Student: How does a nanobody grip a site where an exposed strand edge lies beside a partly hydrophobic groove, ringed by charges of both signs?

Tutor: It must satisfy backbone hydrogen bonds, shape and charge together. Here the site belongs to a KilA-N domain-containing protein from Halodesulfovibrio sp. All the structures and outcomes we discuss are model predictions, not experimental findings.

Student: The target sequence is: MKRQVELTFNGITALIESDDEGFFNLKDIWKSFKLPDSKRPQNWRDEMRRVLENDAKLRHYGKGRNSKLLADEDAVYAYAGWVQPEFAF

The starting nanobody is: QVQLQESGGGLVQPGGSLRLSCSASGSTSGIFGMGWYRQALGKQRELVANIVNDRVIIYIDSVKGRFTISRDNAKNMVYLQMNSLKPEDTAVYFCNAESYVDEDTDGSIDYWGQGTQVTVSS

Backbone model:
């Protein structure tokens, strides 16, 4: 089932649509906000990332420009928290 | 290489509407994002709206609810429907396309149009 997430940071609002399985491509989020290389989803390597992967809330597929790091809604919010702690974005 | 051409700018009264169009030509198969930026006199260019992979749509809060971005991938077109225009929206509007450089996921390049003037005056 398709889902939508809304993220608002620093005067910018993103409307993000999931795939048919309810998963969001974190790479698309990183690209759309034009985030720095240090905030690439592949560089997210903390314990929260590992917990989400163990719960199948975060999944990696493919390689090259077609690669995906697919996240359910919980994992999207967790990635956003990693990218922008409460005071910086 | 990608070439972008904007159209649809002009002079309009407050509360009016304009529809901007941008066509992309050239090596367009790698384009993953298209959007609109604007630059008011004496200010830096700022994002207005963006679409990435038809999955993420971004608006700055000052235009959300008034502007609608849309994309026709078959025609390599992006549009900006601007409703309820305000004098603060006066600027040169630039079309942007972001494209992969090669098969590596992380390399990209931005292409820009020449800009189209939008003037909202009472």
């Amino acid at each position: 089932m398709k889902r939508q997430v809304e993220l608002t940071f620093n005067g910018i609002t993103a409307l993000i649509e999931s795939d048919d399985e309810g998963f969001f491509n974190l790479k698309d989020i990183w690209k759309s906000f034009k985030l720095p290389d240090s905030k690439r989803p592949q560089n997210w390597r903390d314990e929260m990332r590992r917990v989400l992967e163990n719960d199948a809330k975060l999944r990696h597929y493919g390689k090259g420009r077609n690669s995906k790091l697919l996240a359910d809604e919980d994992a999207v919010y967790a990635y956003a928290g990693w990218v922008q702690p409460e005071f910086a974005f | 290489q990608v070439q972008l051409q904007e159209s649809g700018g002009g002079l309009v009264q407050p509360g009016g509407s304009l529809r901007l169009s941008c066509s992309a030509s050239g090596s367009t198969s790698g384009i993953f994002g298209m959007g609109w930026y604007r630059q008011a006199l004496g200010k830096q260019r700022e994002l207005v709206a963006n679409i990435v992979n038809d999955r993420v749509i971004i608006y700055i809060d000052s235009v959300k609810g008034r502007f609608t971005i849309s994309r026709d991938n078959a025609k390599n077109m992006v549009y900006l429907q601007m409703n309820s225009l305000k004098p603060e929206d006066t600027a040169v509007y630039f079309c942007n396309a972001e494209s992969y450089v090669d098969e590596d996921t992380d390399g990209s390049i931005d292409y820009w149009g020449q800009g189209t003037q939008v003037t909202v005056s009472s």

Numbering runs sequentially along each chain, without an antibody scheme, and replacements are always in the binder. We begin with V56N and T105V. In CDR2, Val56 rests against target Ile16, Asp28 and Ser32, while Thr105 in CDR3 only grazes the target. What happens?

Tutor: Predicted binding is weaker, so the start remains the running best. Asn56 hardly reaches those partners and Val105 stays peripheral. Putting a polar amide in the groove probably costs packing, though the replacements are not separated.

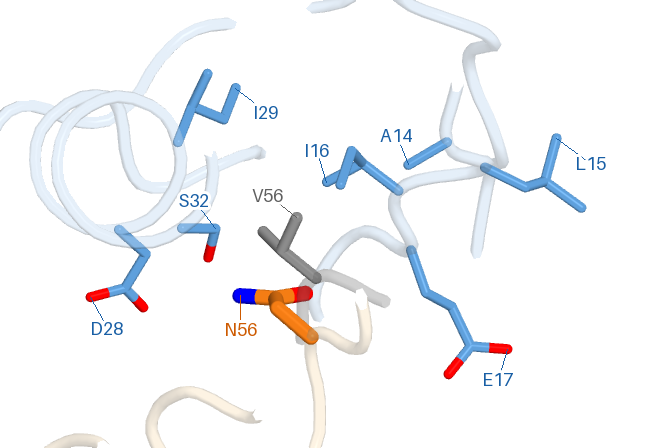
V56N is shown near target Ile16, Asp28 and Ser32, with the old side chain gray, the new one orange and target residues blue. Throughout, dashed lines are the polar contacts of just the one model drawn; the text goes by what most predictions agree on, which may be fewer bonds.

Student: What about F32N with R55L? Phe32 in CDR1 lies against target Lys31. Arg55 in CDR2 binds target Glu17 through both backbone and salt bridge, and hydrogen-bonds to the Ser18 backbone.

Tutor: Predicted affinity falls sharply, and the pair is dropped. No reliable pose emerges, so losing the aromatic ring, the charge or both could be responsible.

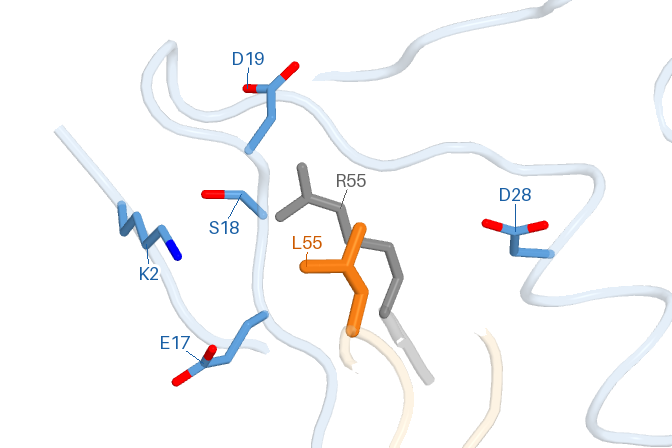
R55L is shown with target Lys2, Glu17 and Ser18.

Student: And I57K with D106E? Ile57 pairs its backbone with target Leu15, and Asp106 in CDR3 forms a salt bridge with target Arg40.

Tutor: Predicted binding is about the same, and neither is kept. Lys57 retains the backbone bond, which needs no particular side chain. The longer Glu106 reaches target Lys27 and Gln42 as well as Arg40, without a net gain.

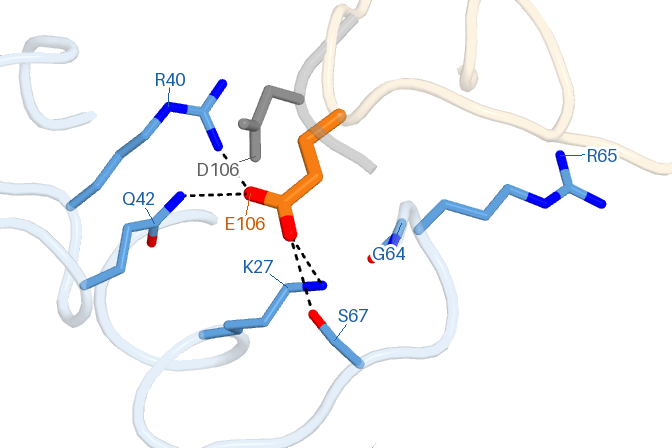
D106E is shown with target Lys27, Arg40 and Gln42.

Student: Next come R55M and Y59D. Arg55 holds target Glu17, and Tyr59 pairs its backbone with target Thr13.

Tutor: Predicted affinity holds level, so the start stays. The pose shifts: Met55 settles against target Ile16, Asp28 and Ile29, and Asp59 against Ile12. New packing may compensate for the lost strand bonds.

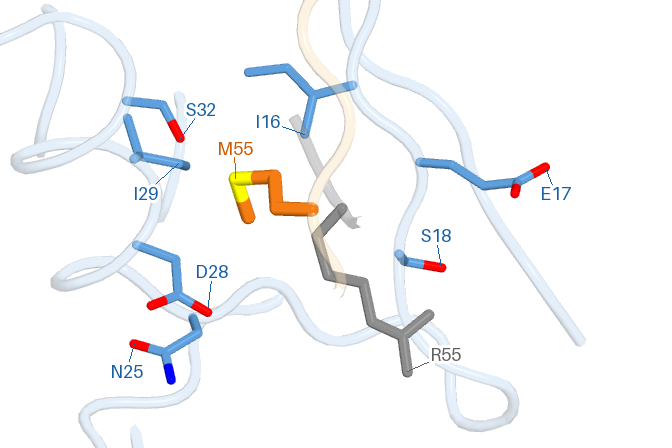
R55M is shown with target Ile16, Asp28 and Ile29.

Student: Suppose R55K is combined with D106E, changing the partners of target Glu17 and Arg40?

Tutor: This is predicted to boost binding, and both enter the running best. Lys55 preserves the arginine's bonds and also packs against Glu17, while Glu106 bridges target Lys27 and Arg40. Retaining each charge with a different reach may fit better, but neither replacement is tested alone.

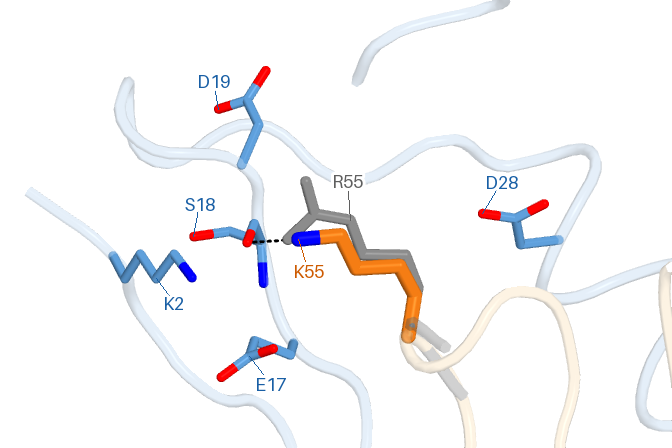
R55K is shown with target Glu17 and Ser18.

Student: What does D110G do? Asp110 in CDR3 forms a salt bridge with target Lys34.

Tutor: It leaves predicted binding essentially unchanged and is not adopted. Gly110 makes no lasting contact. The bridge seems dispensable, perhaps because binder Glu98 also pairs with that lysine in the starting pose.

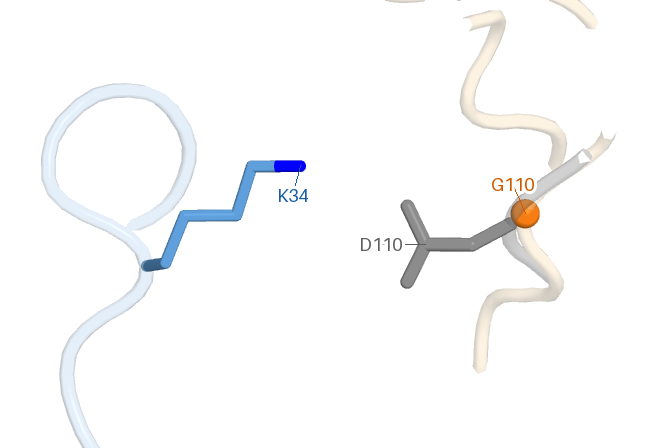
D110G is shown with target Lys34.

Student: How about V56I with Y59I? Val56 sits among target Ile16, Asp28 and Ser32, and Tyr59 bonds to the Thr13 backbone.

Tutor: The pair is inferior by the score and is set aside. Ile56 additionally reaches target Ile29 and Ile59 keeps the backbone bond, but binder Val52 loses target Lys31. Extra bulk may displace a neighbor.

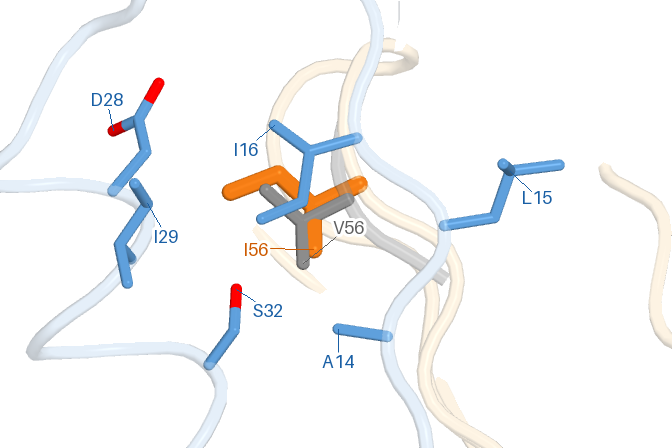
V56I is shown with target Ile16, Asp28, Ile29 and Ser32.

Student: Then N53S and K55L? Asn53 hydrogen-bonds to and leans on target Asp28, while Lys55 binds Glu17 and Ser18.

Tutor: Predicted binding is much weaker, so neither stays. Ser53 keeps the hydrogen bond without the packing, and Leu55 merely brushes the strand. Leucine seems to lose lysine's bonds without finding the alternative packing that methionine does, although Ser53 may share the blame.

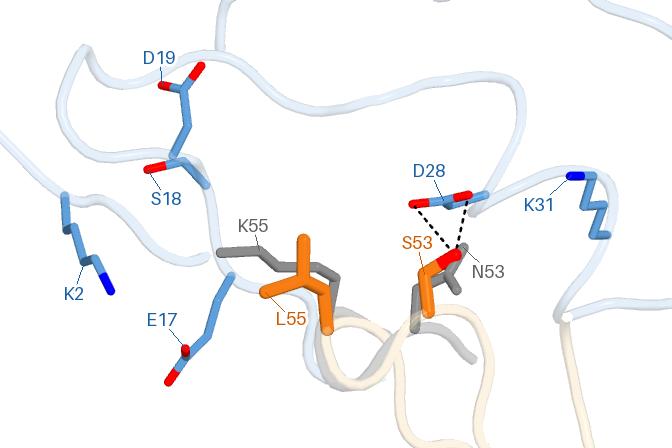
K55L and N53S are shown with target Glu17, Ser18 and Asp28.

Student: What of I58L alone? Ile58 in CDR2 nestles among target Ile12, Ala14, Ser32 and Phe33.

Tutor: Predicted affinity rises, and Leu58 joins the running best. Its partners are the same, so the contacts alone do not explain the gain. Branching farther from the backbone may suit this hydrophobic pocket.

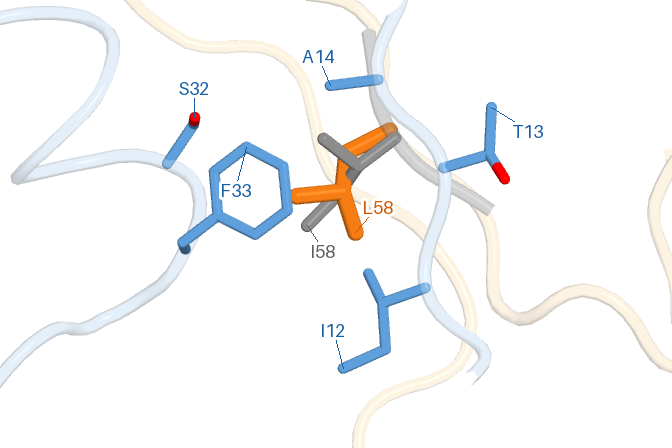
I58L is shown with target Ile12, Ala14, Ser32 and Phe33.

Student: Now D104R with E106S. Asp104 skims target Gly64, while Glu106 bridges Lys27 and Arg40 and hydrogen-bonds to Gln42 and Ser67.

Tutor: Together they are predicted to diminish binding and are discarded. Ser106 retains only a hydrogen bond to Arg40, and Arg104 grazes target Arg65. Removing acids and adding a base probably suits this positive patch poorly.

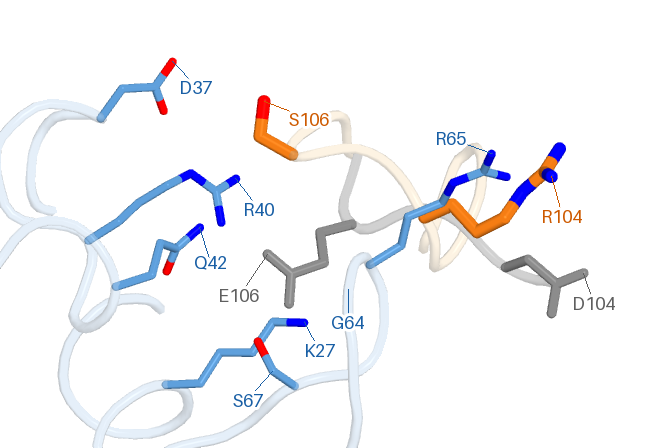
E106S and D104R are shown with target Lys27, Arg40 and Arg65.

Student: And V52Q with E106Q? Val52 in CDR2 touches target Asp28, Lys31 and Ser32, and Glu106 has its bridges to Lys27 and Arg40.

Tutor: Predicted affinity falls, leaving the running best as it is. The binder repositions, with Gln52 bonding to Ser32 and Gln106 moving to target Trp30, Lys34 and Leu35. A neutral amide cannot form salt bridges, which may matter, though the larger residue at 52 could also drive the shift.

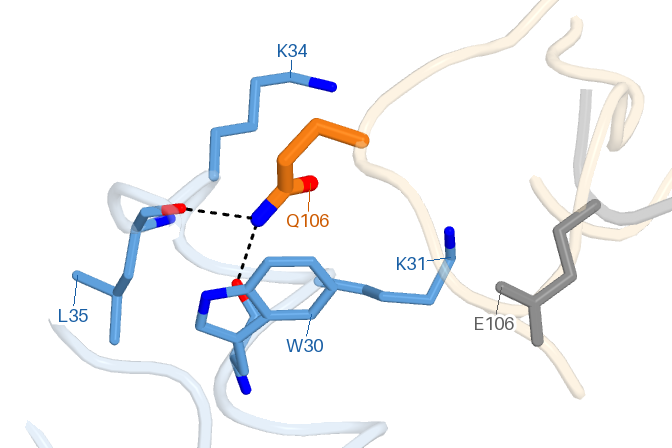
E106Q is shown with target Trp30, Lys34 and Leu35, the old binder overlaid on the new pose.

Student: What does V56I do by itself, with Val56 still against target Ile16, Asp28 and Ser32?

Tutor: Predicted binding is weaker, so valine stays. Ile56 again reaches target Ile29, but binder Asn50, Val52 and Asn53 lose contacts along the target helix. In this background, those losses may outweigh the added packing.

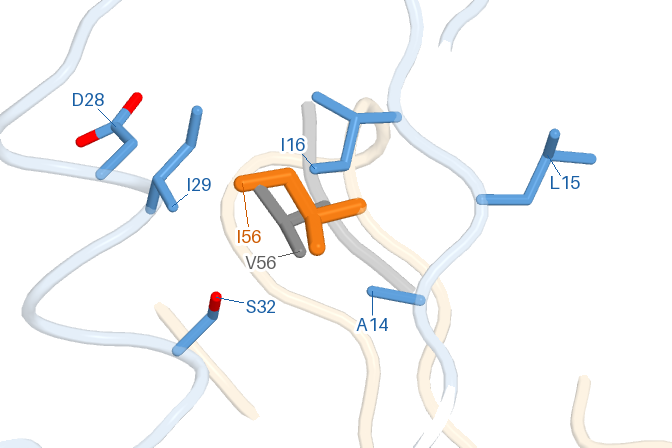
V56I is shown with target Ile16, Asp28, Ile29 and Ser32.

Student: And S99V? Ser99 in CDR3 has no persistent contact with the target.

Tutor: The design is about equal by the score and is not taken forward. Val99 makes no lasting contact either. Elsewhere, binder Leu47 gains target Ile12 while Asn50 and Val52 lose helix contacts, changes that may cancel.

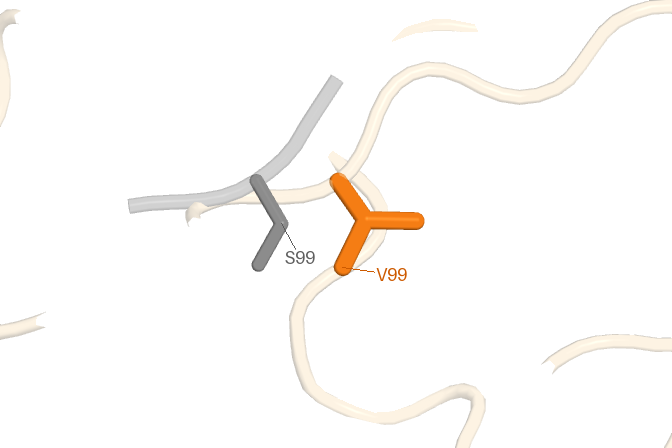
S99V is shown with no target residue near enough to draw.

Student: What about D54Y with Y59F? Asp54 only brushes target Glu17, and Tyr59 pairs with the Thr13 backbone.

Tutor: They are inferior by the score, and both are dropped. Tyr54 remains marginal, while Phe59 keeps the backbone bond and adds packing on target Thr13 and Leu15. Binder Asn50 and Val52 lose helix contacts, but they do so with S99V too, so the cause is unclear.

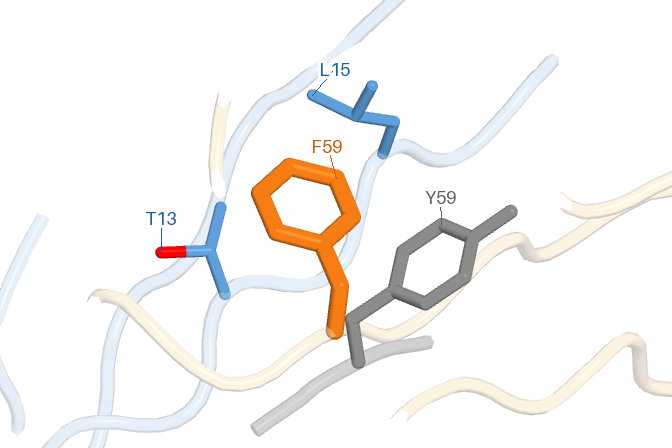
Y59F is shown with target Thr13 and Leu15.

Student: Next is G30W in CDR1, where Gly30 just grazes target Arg65.

Tutor: Predicted affinity scarcely moves, and glycine stays. Tryptophan also only grazes Arg65, so its ring apparently finds no surface to bury against.

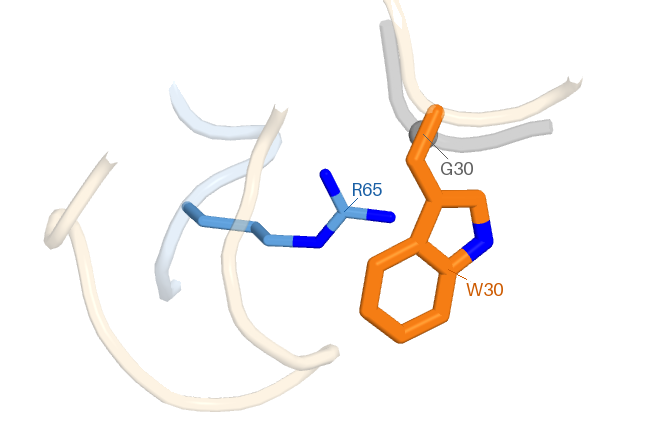
G30W is shown with target Arg65.

Student: What if V56I and S99V come together? Val56 occupies the groove by target Ile16, and Ser99 has no regular partner.

Tutor: Predicted binding is stronger, and both join the running best, although alone Ile56 is inferior by the score and Val99 neutral. Ile56 reaches target Ile29 as before, but now binder Phe32 also packs against target Asp28, and binder Glu98 bridges target Lys31. Val99 still lacks a partner, so it may adjust the loop in a way that accommodates the larger isoleucine.

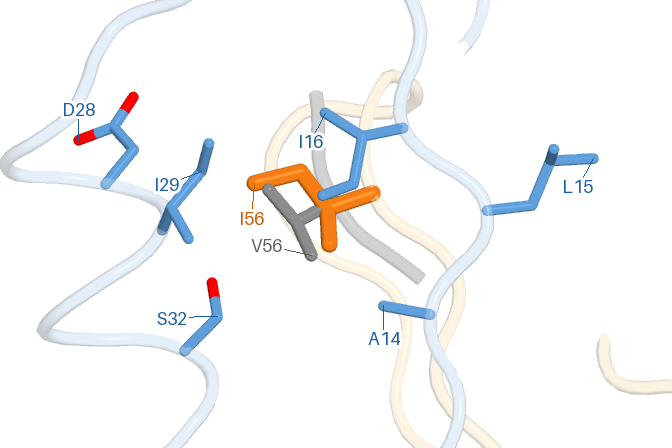
V56I is shown with target Ile16, Asp28, Ile29 and Ser32.

Student: How do D54T and L58N fare? Asp54 is at the fringe of target Glu17, and Leu58 fills the pocket by Ile12 and Phe33.

Tutor: Predicted affinity falls steeply, and neither is kept. There is no trustworthy pose to inspect. A polar amide in the hydrophobic pocket is the likelier cause, though Thr54 cannot be excluded.

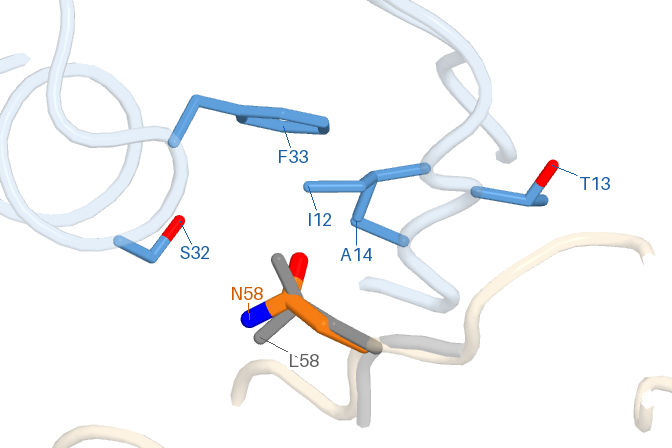
L58N is shown with target Ile12, Ala14, Ser32 and Phe33.

Student: And L58A with D104K? Leu58 has that same pocket, and Asp104 now forms a salt bridge with target Arg65.

Tutor: They are predicted to diminish binding greatly and are rejected. Ala58 touches only target Ala14, and Lys104 has no stable partner. An underfilled pocket and a reversed charge probably both contribute.

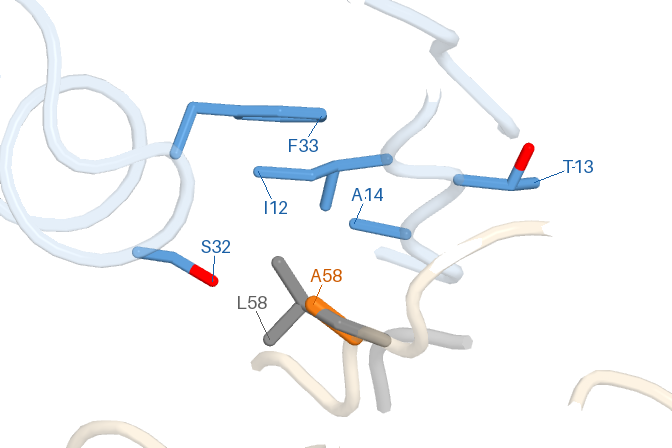
L58A is shown with target Ile12, Ala14, Ser32 and Phe33.

Student: What does G107E do? Gly107 in CDR3 lightly touches target Lys31.

Tutor: Predicted binding is much the same, so it is not adopted. Glu107 stays marginal, and binder Glu106 gains contacts as Asp104 loses target Arg65. An added acid seems to offer little without a well-placed partner.

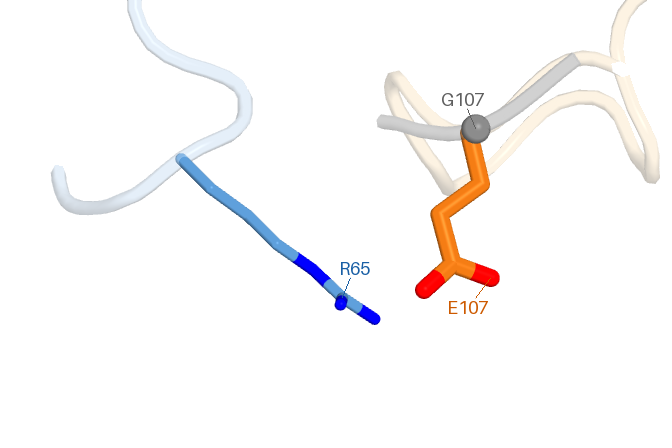
G107E is shown with target Arg65.

Student: Which design is best overall?

Tutor: The one carrying R55K, V56I, I58L, S99V and D106E. Its predicted binding is far stronger than the start's, and its interface is modelled with confidence.

Its sequence is: QVQLQESGGGLVQPGGSLRLSCSASGSTSGIFGMGWYRQALGKQRELVANIVNDKIILYIDSVKGRFTISRDNAKNMVYLQMNSLKPEDTAVYFCNAEVYVDEDTEGSIDYWGQGTQVTVSS

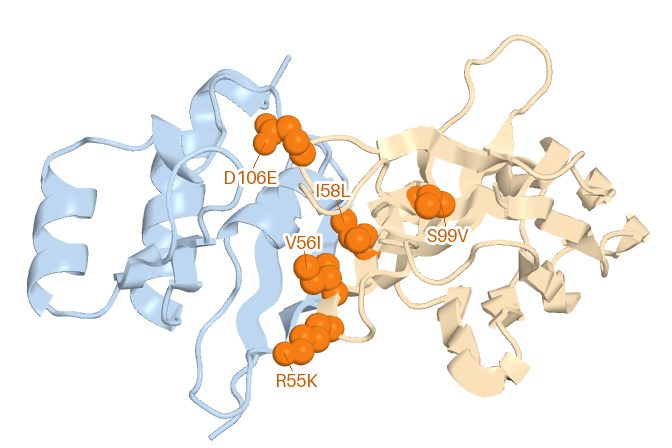
The whole final complex shows the target in pale blue, the binder in pale orange and side chains differing from the start as orange spheres.

Student: So what does this target want from a binder?

Tutor: The predictions favor an edge-to-edge strand pairing, with the backbones of binder Lys55, Ile57, Tyr59 and Asp61 meeting target Glu17, Leu15, Thr13 and Gly11. Beside it, they favor hydrophobic side chains of the right shape: leucine at 58 against target Ile12, Ala14 and Phe33, and valine at 56, or isoleucine when accompanied by Val99. Binder Phe32 and Tyr100 cover target Lys31.

Around that core, they favor complementary charges. CDR3 presents Glu98 to target Lys31 and Lys34, Asp104 to Arg65 and Glu106 to Arg40, while binder Lys64 meets target Glu6. Lysine suits 55, though its salt bridge to target Glu17 is absent from the final model.

Designs fare worse in the predictions with polar residues at 56 or 58, alanine at 58, leucine at 55, a base at 104 or a neutral residue at 106. Those all come from paired replacements, so they are cautions rather than isolated effects. Extra bulk or charge at the fringe, as at 30 and 107, brings no predicted gain.